Mutating a minibinder against a DUF1232 domain-containing protein

A tyrosine in a helix near the N-terminus of the target, a DUF1232 domain-containing protein, stood out at the binding site, where several side chains of the 80-residue helical minibinder gathered around it. All structures and binding effects described here were computed, and none was measured.

Target sequence: MIREYKGYYEFLKDEMDRFRGDFDNYIFYVPEFFKLLCDLLNEDIEKEDRNKISCALGYFVAPEDVIPEEIYGPAGYIDDIFLCCFVLNDLKDKYGIKLLKSLWNHDEDLESILNYSYKESSKIIKEKNLEDEILKYVGLK

Starting binder: MKKFEQFKEKGISDELYVYYFILLIKRELDLKENGVKYADDIAELARKNMKEYIEKGEELDKDKIYEITKKDFIEFLKNQ

That tyrosine, target Y8, met binder K10, I12 and L16. The binder's second helix ran along a largely nonpolar surface that included target F34, L41, L57 and V61, and its third helix reached target R50 and N51. Each variant was made from the current lead and compared with it, beginning with the starting binder.

1. E9K left computed binding about the same. This position in the binder's first helix had no lasting contact with the target as either glutamate or lysine, which probably explains why the charge reversal was tolerated. The binder settled differently, and the backbone of its K2 gained a hydrogen bond to target D65, but the starting binder remained the lead.

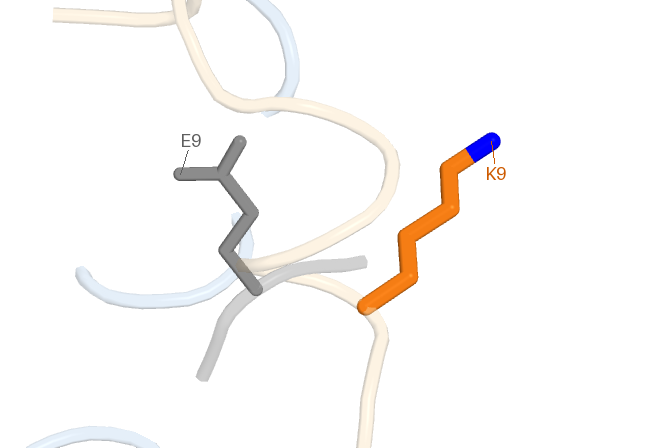
E9K is shown with the old side chain in gray and the new one in orange, with no target residue near enough to be drawn in the blue used for the target. The close-ups each come from a single predicted structure, whose polar contacts are dashed; the discussion ignores those that don't recur across predictions.

2. S13N was predicted to weaken binding. In the loop before the binder's second helix, serine had rested against target E4 and hydrogen-bonded to its backbone. The variant could not be placed reliably on the target. Asparagine can also donate a hydrogen bond, but its longer side chain may not suit such a close approach to a backbone.

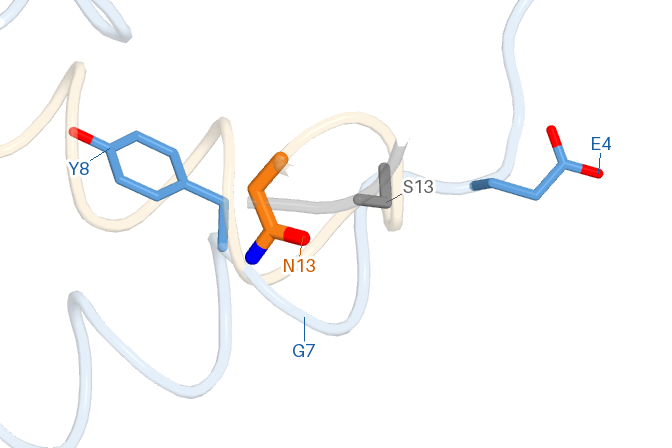
S13N is shown with target E4, G7 and Y8.

3. L16M was strongly disfavored by the calculation. Leucine, early in the binder's second helix, had nestled among target Y5, Y8, F34 and V61, and no dependable complex emerged with methionine. Both side chains are nonpolar, so this aromatic-rich pocket seemed to select for leucine's branched shape as well as its hydrophobicity.

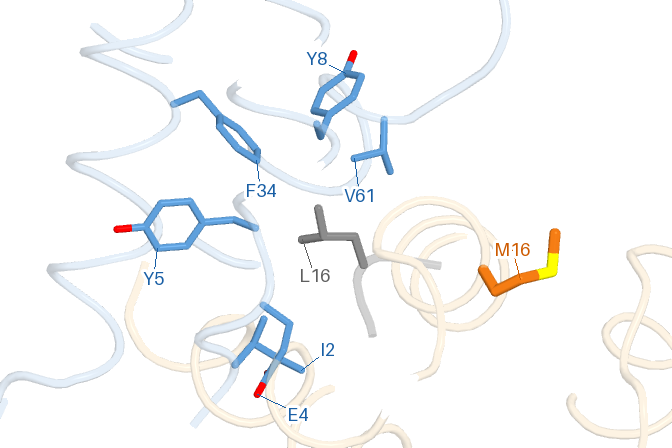
L16M is shown among target I2, E4, Y5, Y8, F34 and V61.

4. With E15R + Y19A, predicted affinity decreased. In the binder's second helix, E15 had lain against target E4, while Y19 covered target L41, S54 and L57. The variant's placement was too uncertain to assign new contacts. Losing a ring from a nonpolar patch was a plausible cost, but it could not be separated from the charge reversal.

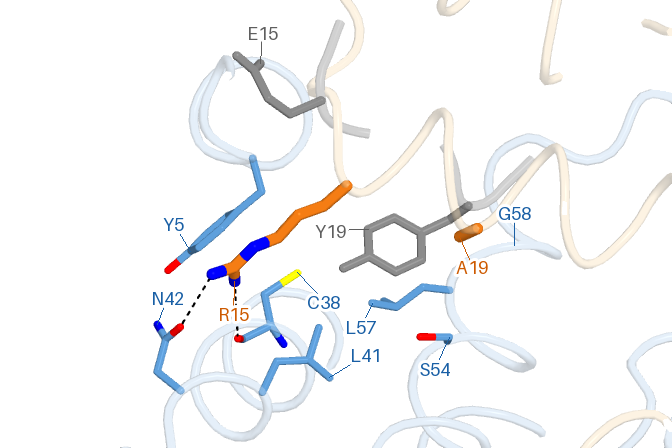
E15R + Y19A is shown with target residues including Y5, L41, S54 and L57.

5. A39S sent computed binding sharply down. The alanine, in the binder's third helix, had only grazed target N51, and the serine variant gave no trustworthy arrangement. So light a contact did not explain the loss, although serine is more polar and less helix-favoring than alanine.

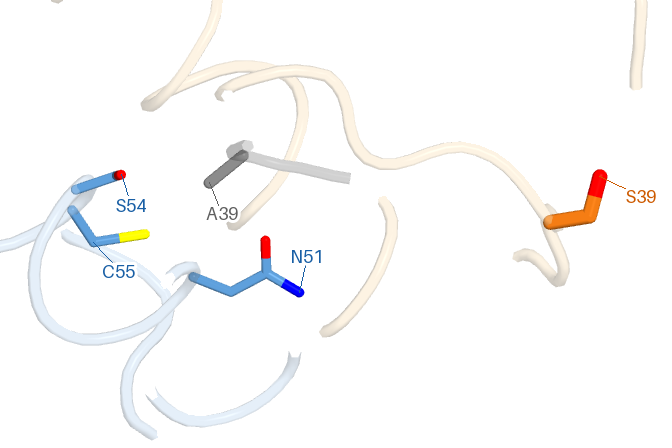
A39S is shown beside target N51, S54 and C55.

6. K26Y was predicted to strengthen binding greatly. Lysine, in the binder's second helix, had just brushed target V138 and G139. Tyrosine lay against them and hydrogen-bonded to the backbone of target K136. A rigid ring with a polar tip probably suited this C-terminal helix end, which offered both nonpolar surface and backbone to bond with. Farther away, binder E15 gained hydrogen bonds to the backbone of target R3 and E4, and binder L16 reached target I2, while binder L23 lost target V138. This variant became the current lead.

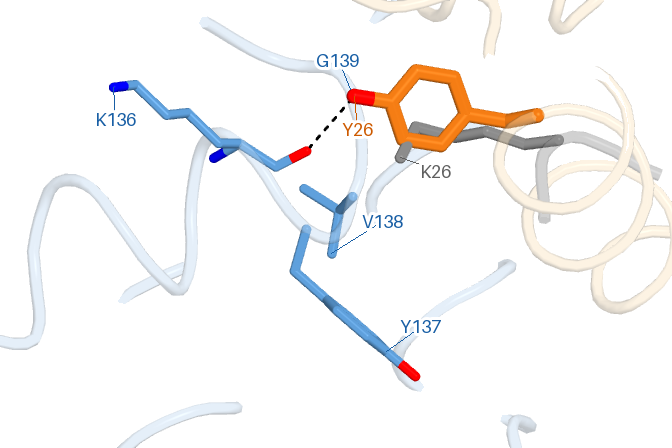
K26Y is shown against target K136, Y137, V138 and G139.

7. For M1F + R27A, the predicted effect was strongly negative. The binder's N-terminal residue, previously free, now met target I124, I125, K128 and L130 in a rearranged complex. R27, in the second helix, had leaned on target Y137, whereas alanine only skimmed target E4 and Y5. Binder Y26 lost its hydrogen bond to target K136. The new nonpolar contacts apparently did not make up for the disruption, and neither mutation could be blamed alone.

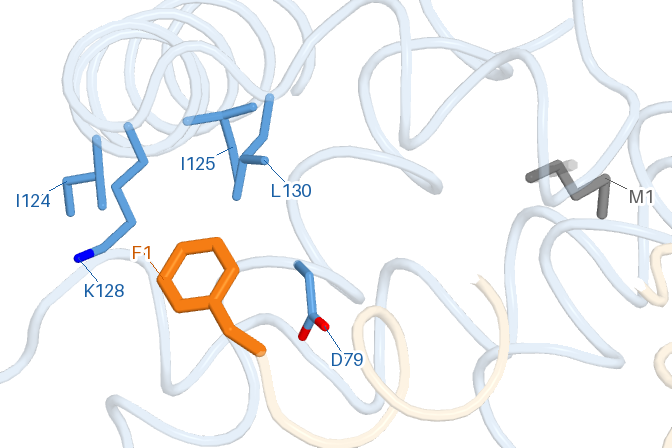
M1F is shown near target D79, I124, I125, K128 and L130.

8. G35S was disfavored by the calculation. Glycine, in the binder's third helix, had been in faint contact with target C55 and G139, and serine kept only the latter. Binder Y26 lost its bond to target K136, and binder E15 parted from target I2. Even a small side chain may have disturbed the fit beside the target's C-terminus.

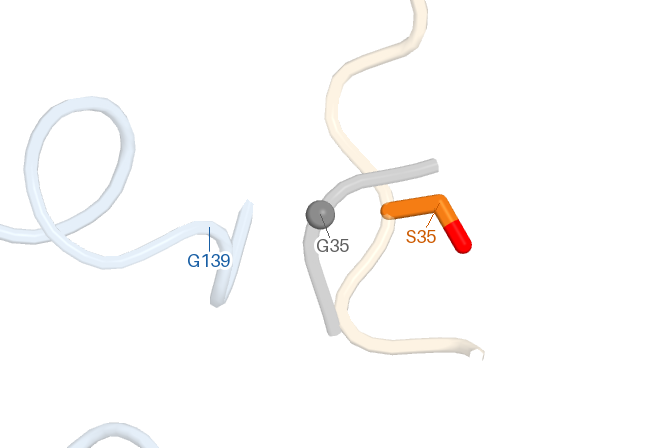
G35S is shown next to target G139.

9. Computed binding went down with F7L. Phenylalanine in the binder's first helix had spanned target V61 and P63, but leucine reached only P63. Binder L16 also lost target V61, and the backbone hydrogen bond between binder G11 and target Y8 disappeared. Binder Q6 and L23 gained contacts, but the broad ring seemed the better cover for this nonpolar patch.

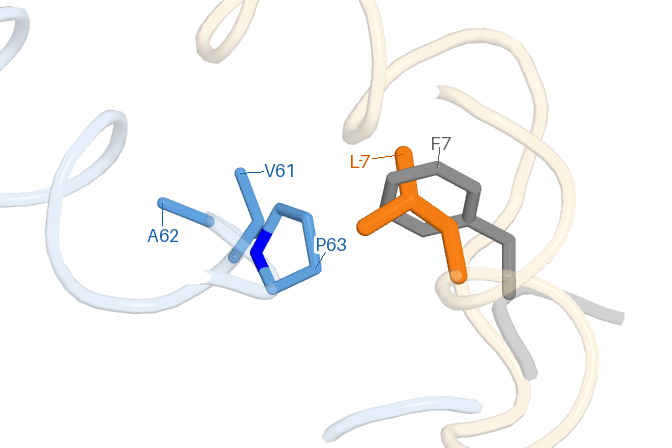
F7L is shown with target V61, A62 and P63.

10. Y19F lowered predicted affinity. The ring in the binder's second helix still touched target I2, L41, S54 and L57, but the binder moved. Its V36 gained contact with target G139 and L140, while its Y26 let go of target K136, V138 and G139. The hydroxyl of Y19 may have helped position the binder, though it had no identified hydrogen bond, so the local contacts left the result unexplained.

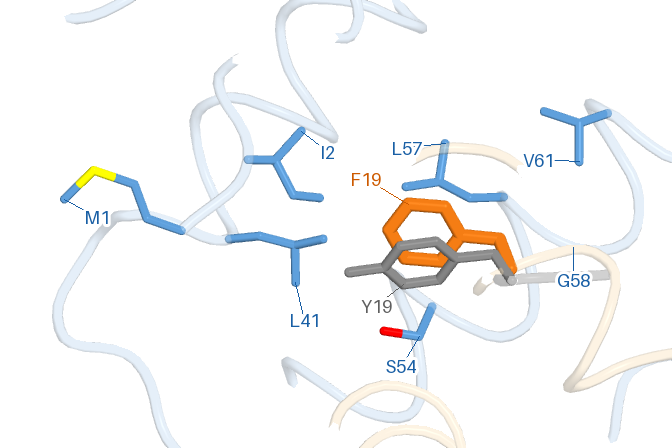
Y19F is shown with target residues including I2, L41, S54 and L57.

11. E15V was predicted to weaken binding substantially. Glutamate, near the start of the binder's second helix, had touched target I2 and E4 and hydrogen-bonded to the backbone of R3 and E4. Valine kept only the contact with E4, and binder K10 and G11 came away from target Y8. The mutation removed a like-charge pairing with target E4, but the backbone bonds, which valine's side chain cannot make, probably mattered more.

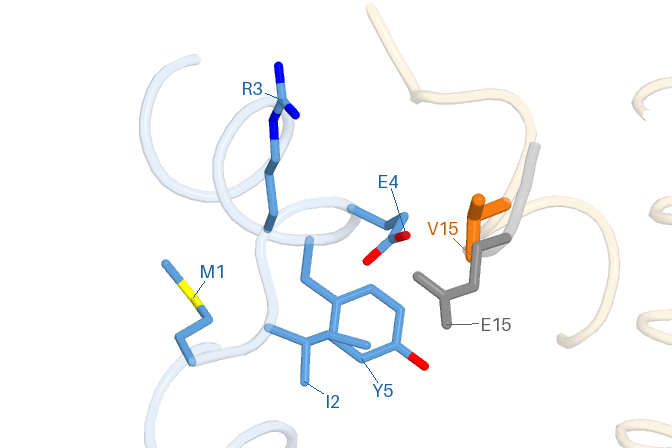
E15V is shown along target M1, I2, R3, E4 and Y5.

12. Predicted affinity fell steeply with K10F + D40Q. In the binder's first helix, lysine had lain across target Y8 and F11, whereas phenylalanine met only F11. In the third helix, glutamine stayed near target R50 and N51 and added a hydrogen bond to target S54, but it gave up aspartate's salt bridge to R50. Binder I12 and E15 also lost contacts. Either the lost charge or the poorer cover of Y8 could have been responsible.

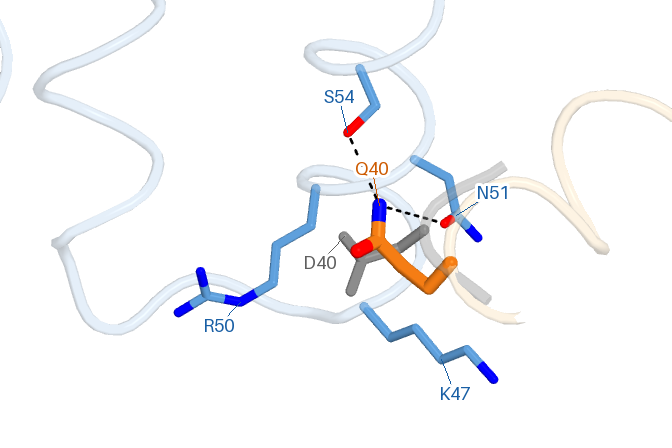
D40Q is shown with target K47, R50, N51 and S54.

13. The calculation strongly disfavored K10N + L16E. Binder K10 had covered target Y8 and F11, and binder L16 had sat among target I2, Y8, F34 and V61. No credible complex was obtained. Burying a carboxylate in that nonpolar pocket was a likely penalty, though the shorter side chain at position 10 may have contributed.

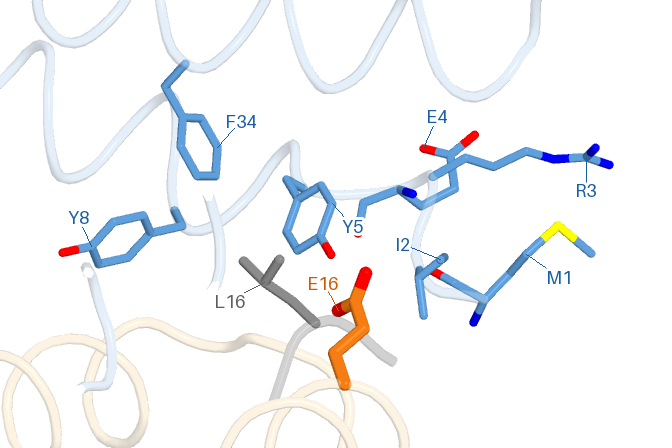
L16E is shown with target residues including I2, Y5, Y8 and F34.

14. K2Q + Y20W made little difference to computed binding, and the lead was unchanged. Position 2, in the binder's first helix, stayed clear of the target. In the second helix, tryptophan retained tyrosine's contacts with target A62 and P63 but not V66. Binder Y26 lost its bond to target K136 and binder R27 left target Y137, while binder L23 gained target G58 and V138 and Y26 reached target C55. These changes may have offset one another.

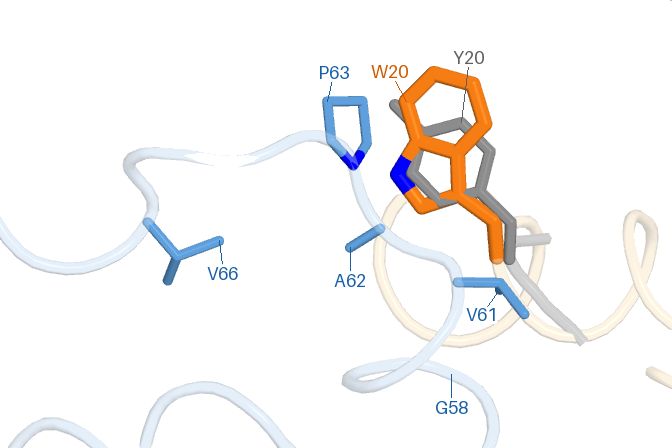
Y20W is shown with target G58, V61, A62, P63 and V66.

15. The predicted effect of K2N + V36A was roughly neutral, so neither mutation was kept. Binder position 2 again made no contact. In the third helix, alanine gave up valine's contacts with target K52, C55 and G139 but preserved the hydrogen bond from its backbone to target N51. Binder L23 gained target G58 and V138. The valine side chain thus appeared dispensable in this combination.

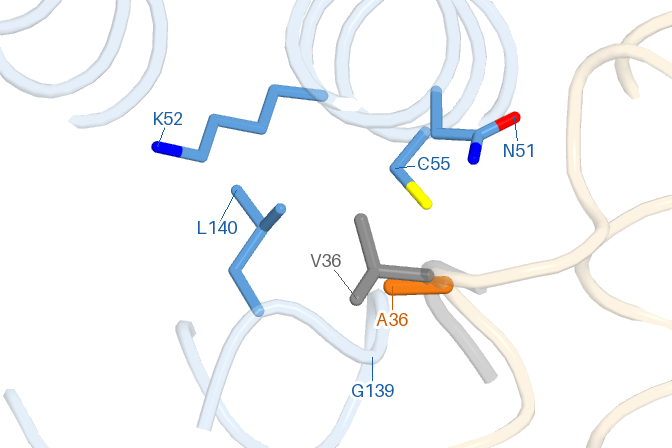
V36A is shown with target N51, K52, C55, G139 and L140.

16. M1Y + V36M caused a large drop in computed binding. Binder position 1 remained off the target. Methionine at position 36 kept the bond to target N51 and touched target C55, G139 and L140, but lost target K52 and valine's backbone bond with G139. Binder Y26 lost target K136 and V138. The longer side chain may have crowded the target's C-terminus, though an effect of M1Y could not be excluded.

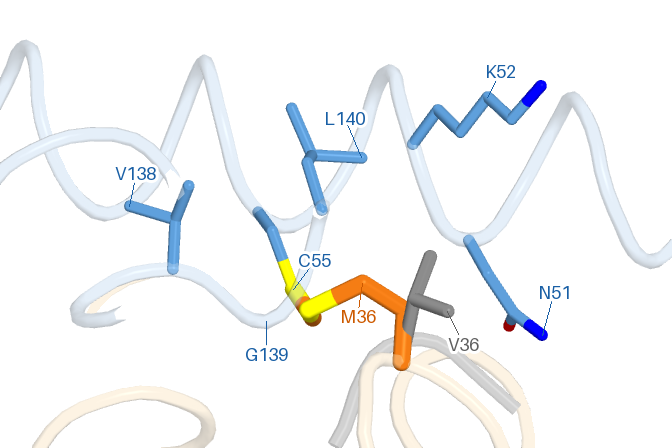
V36M is shown with target N51, K52, C55, V138, G139 and L140.

17. Y38L decreased predicted affinity markedly. Both residues, in the binder's third helix, made only glancing contact with target N51. Yet the complex rearranged: binder K3 formed a salt bridge with target D80, while binder K10 and G11 left target Y8 and binder I12 left target V61. The local contact did not explain this, and the tyrosine may instead have supported the binder's own fold.

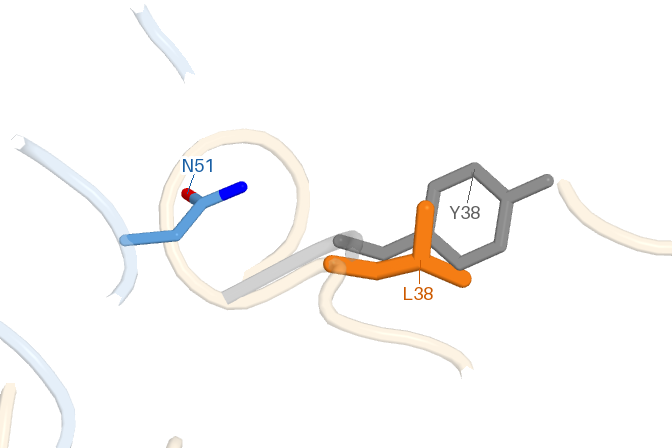
Y38L is shown near target N51.

18. With D40E + A43L, computed binding went up. In the binder's third helix, glutamate preserved the salt bridge to target R50 and the backbone bond to target N51, and also reached target K47. Leucine lightly touched target S54, where alanine had made no lasting contact. Binder L23 traded target Y137 for G58, Y59 and V138, and binder Y26 lost V138. A longer acid plausibly suited this basic patch, but the gain belonged to the pair, and both mutations were kept.

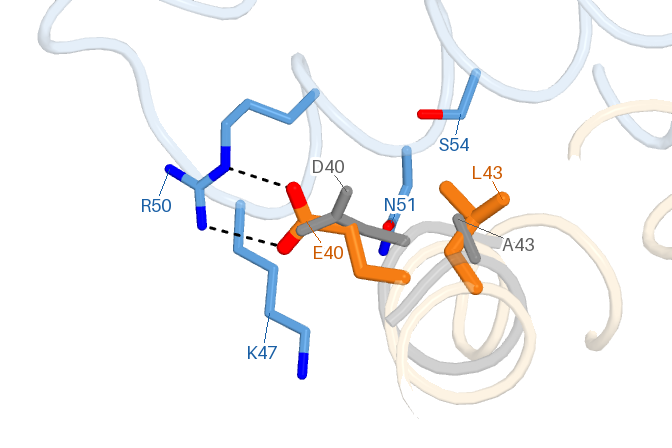
D40E + A43L is shown with target K47, R50, N51 and S54.

The best design overall carried K26Y + D40E + A43L. Its interface was modelled with confidence, and its predicted binding was far stronger than that of the starting binder.

Final binder: MKKFEQFKEKGISDELYVYYFILLIYRELDLKENGVKYAEDILELARKNMKEYIEKGEELDKDKIYEITKKDFIEFLKNQ

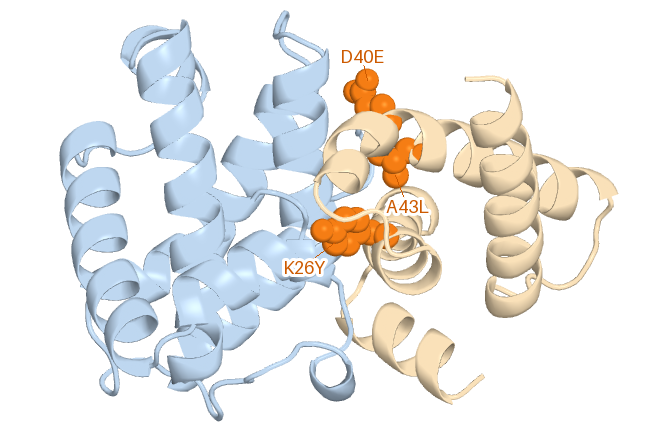
The final complex is shown with the target in pale blue, the binder in pale orange and the side chains that differ from the start as orange spheres.

The predictions favored a nonpolar center with closely fitted shapes: binder L16 among target Y8, F34 and V61, binder F7 across target V61 and P63, and binder Y19 over target L41 and L57. Around it they favored side chains able to bond to the target's backbone, with binder S13 and E15 at the N-terminal loop and Y26 at target K136, the largest gain from a single mutation. Beside target K47 and R50 they favored an acid at binder position 40, best as glutamate together with L43.

The calculations tolerated changes at binder positions 2 and 9, tryptophan at 20 and alanine at 36. They argued against the seemingly conservative swaps L16M, Y19F and S13N, against removing the carboxylate at 15, and probably against added bulk at 36. They also favored leaving binder G35, Y38 and A39 alone, even though those residues had hardly touched the target when they were mutated.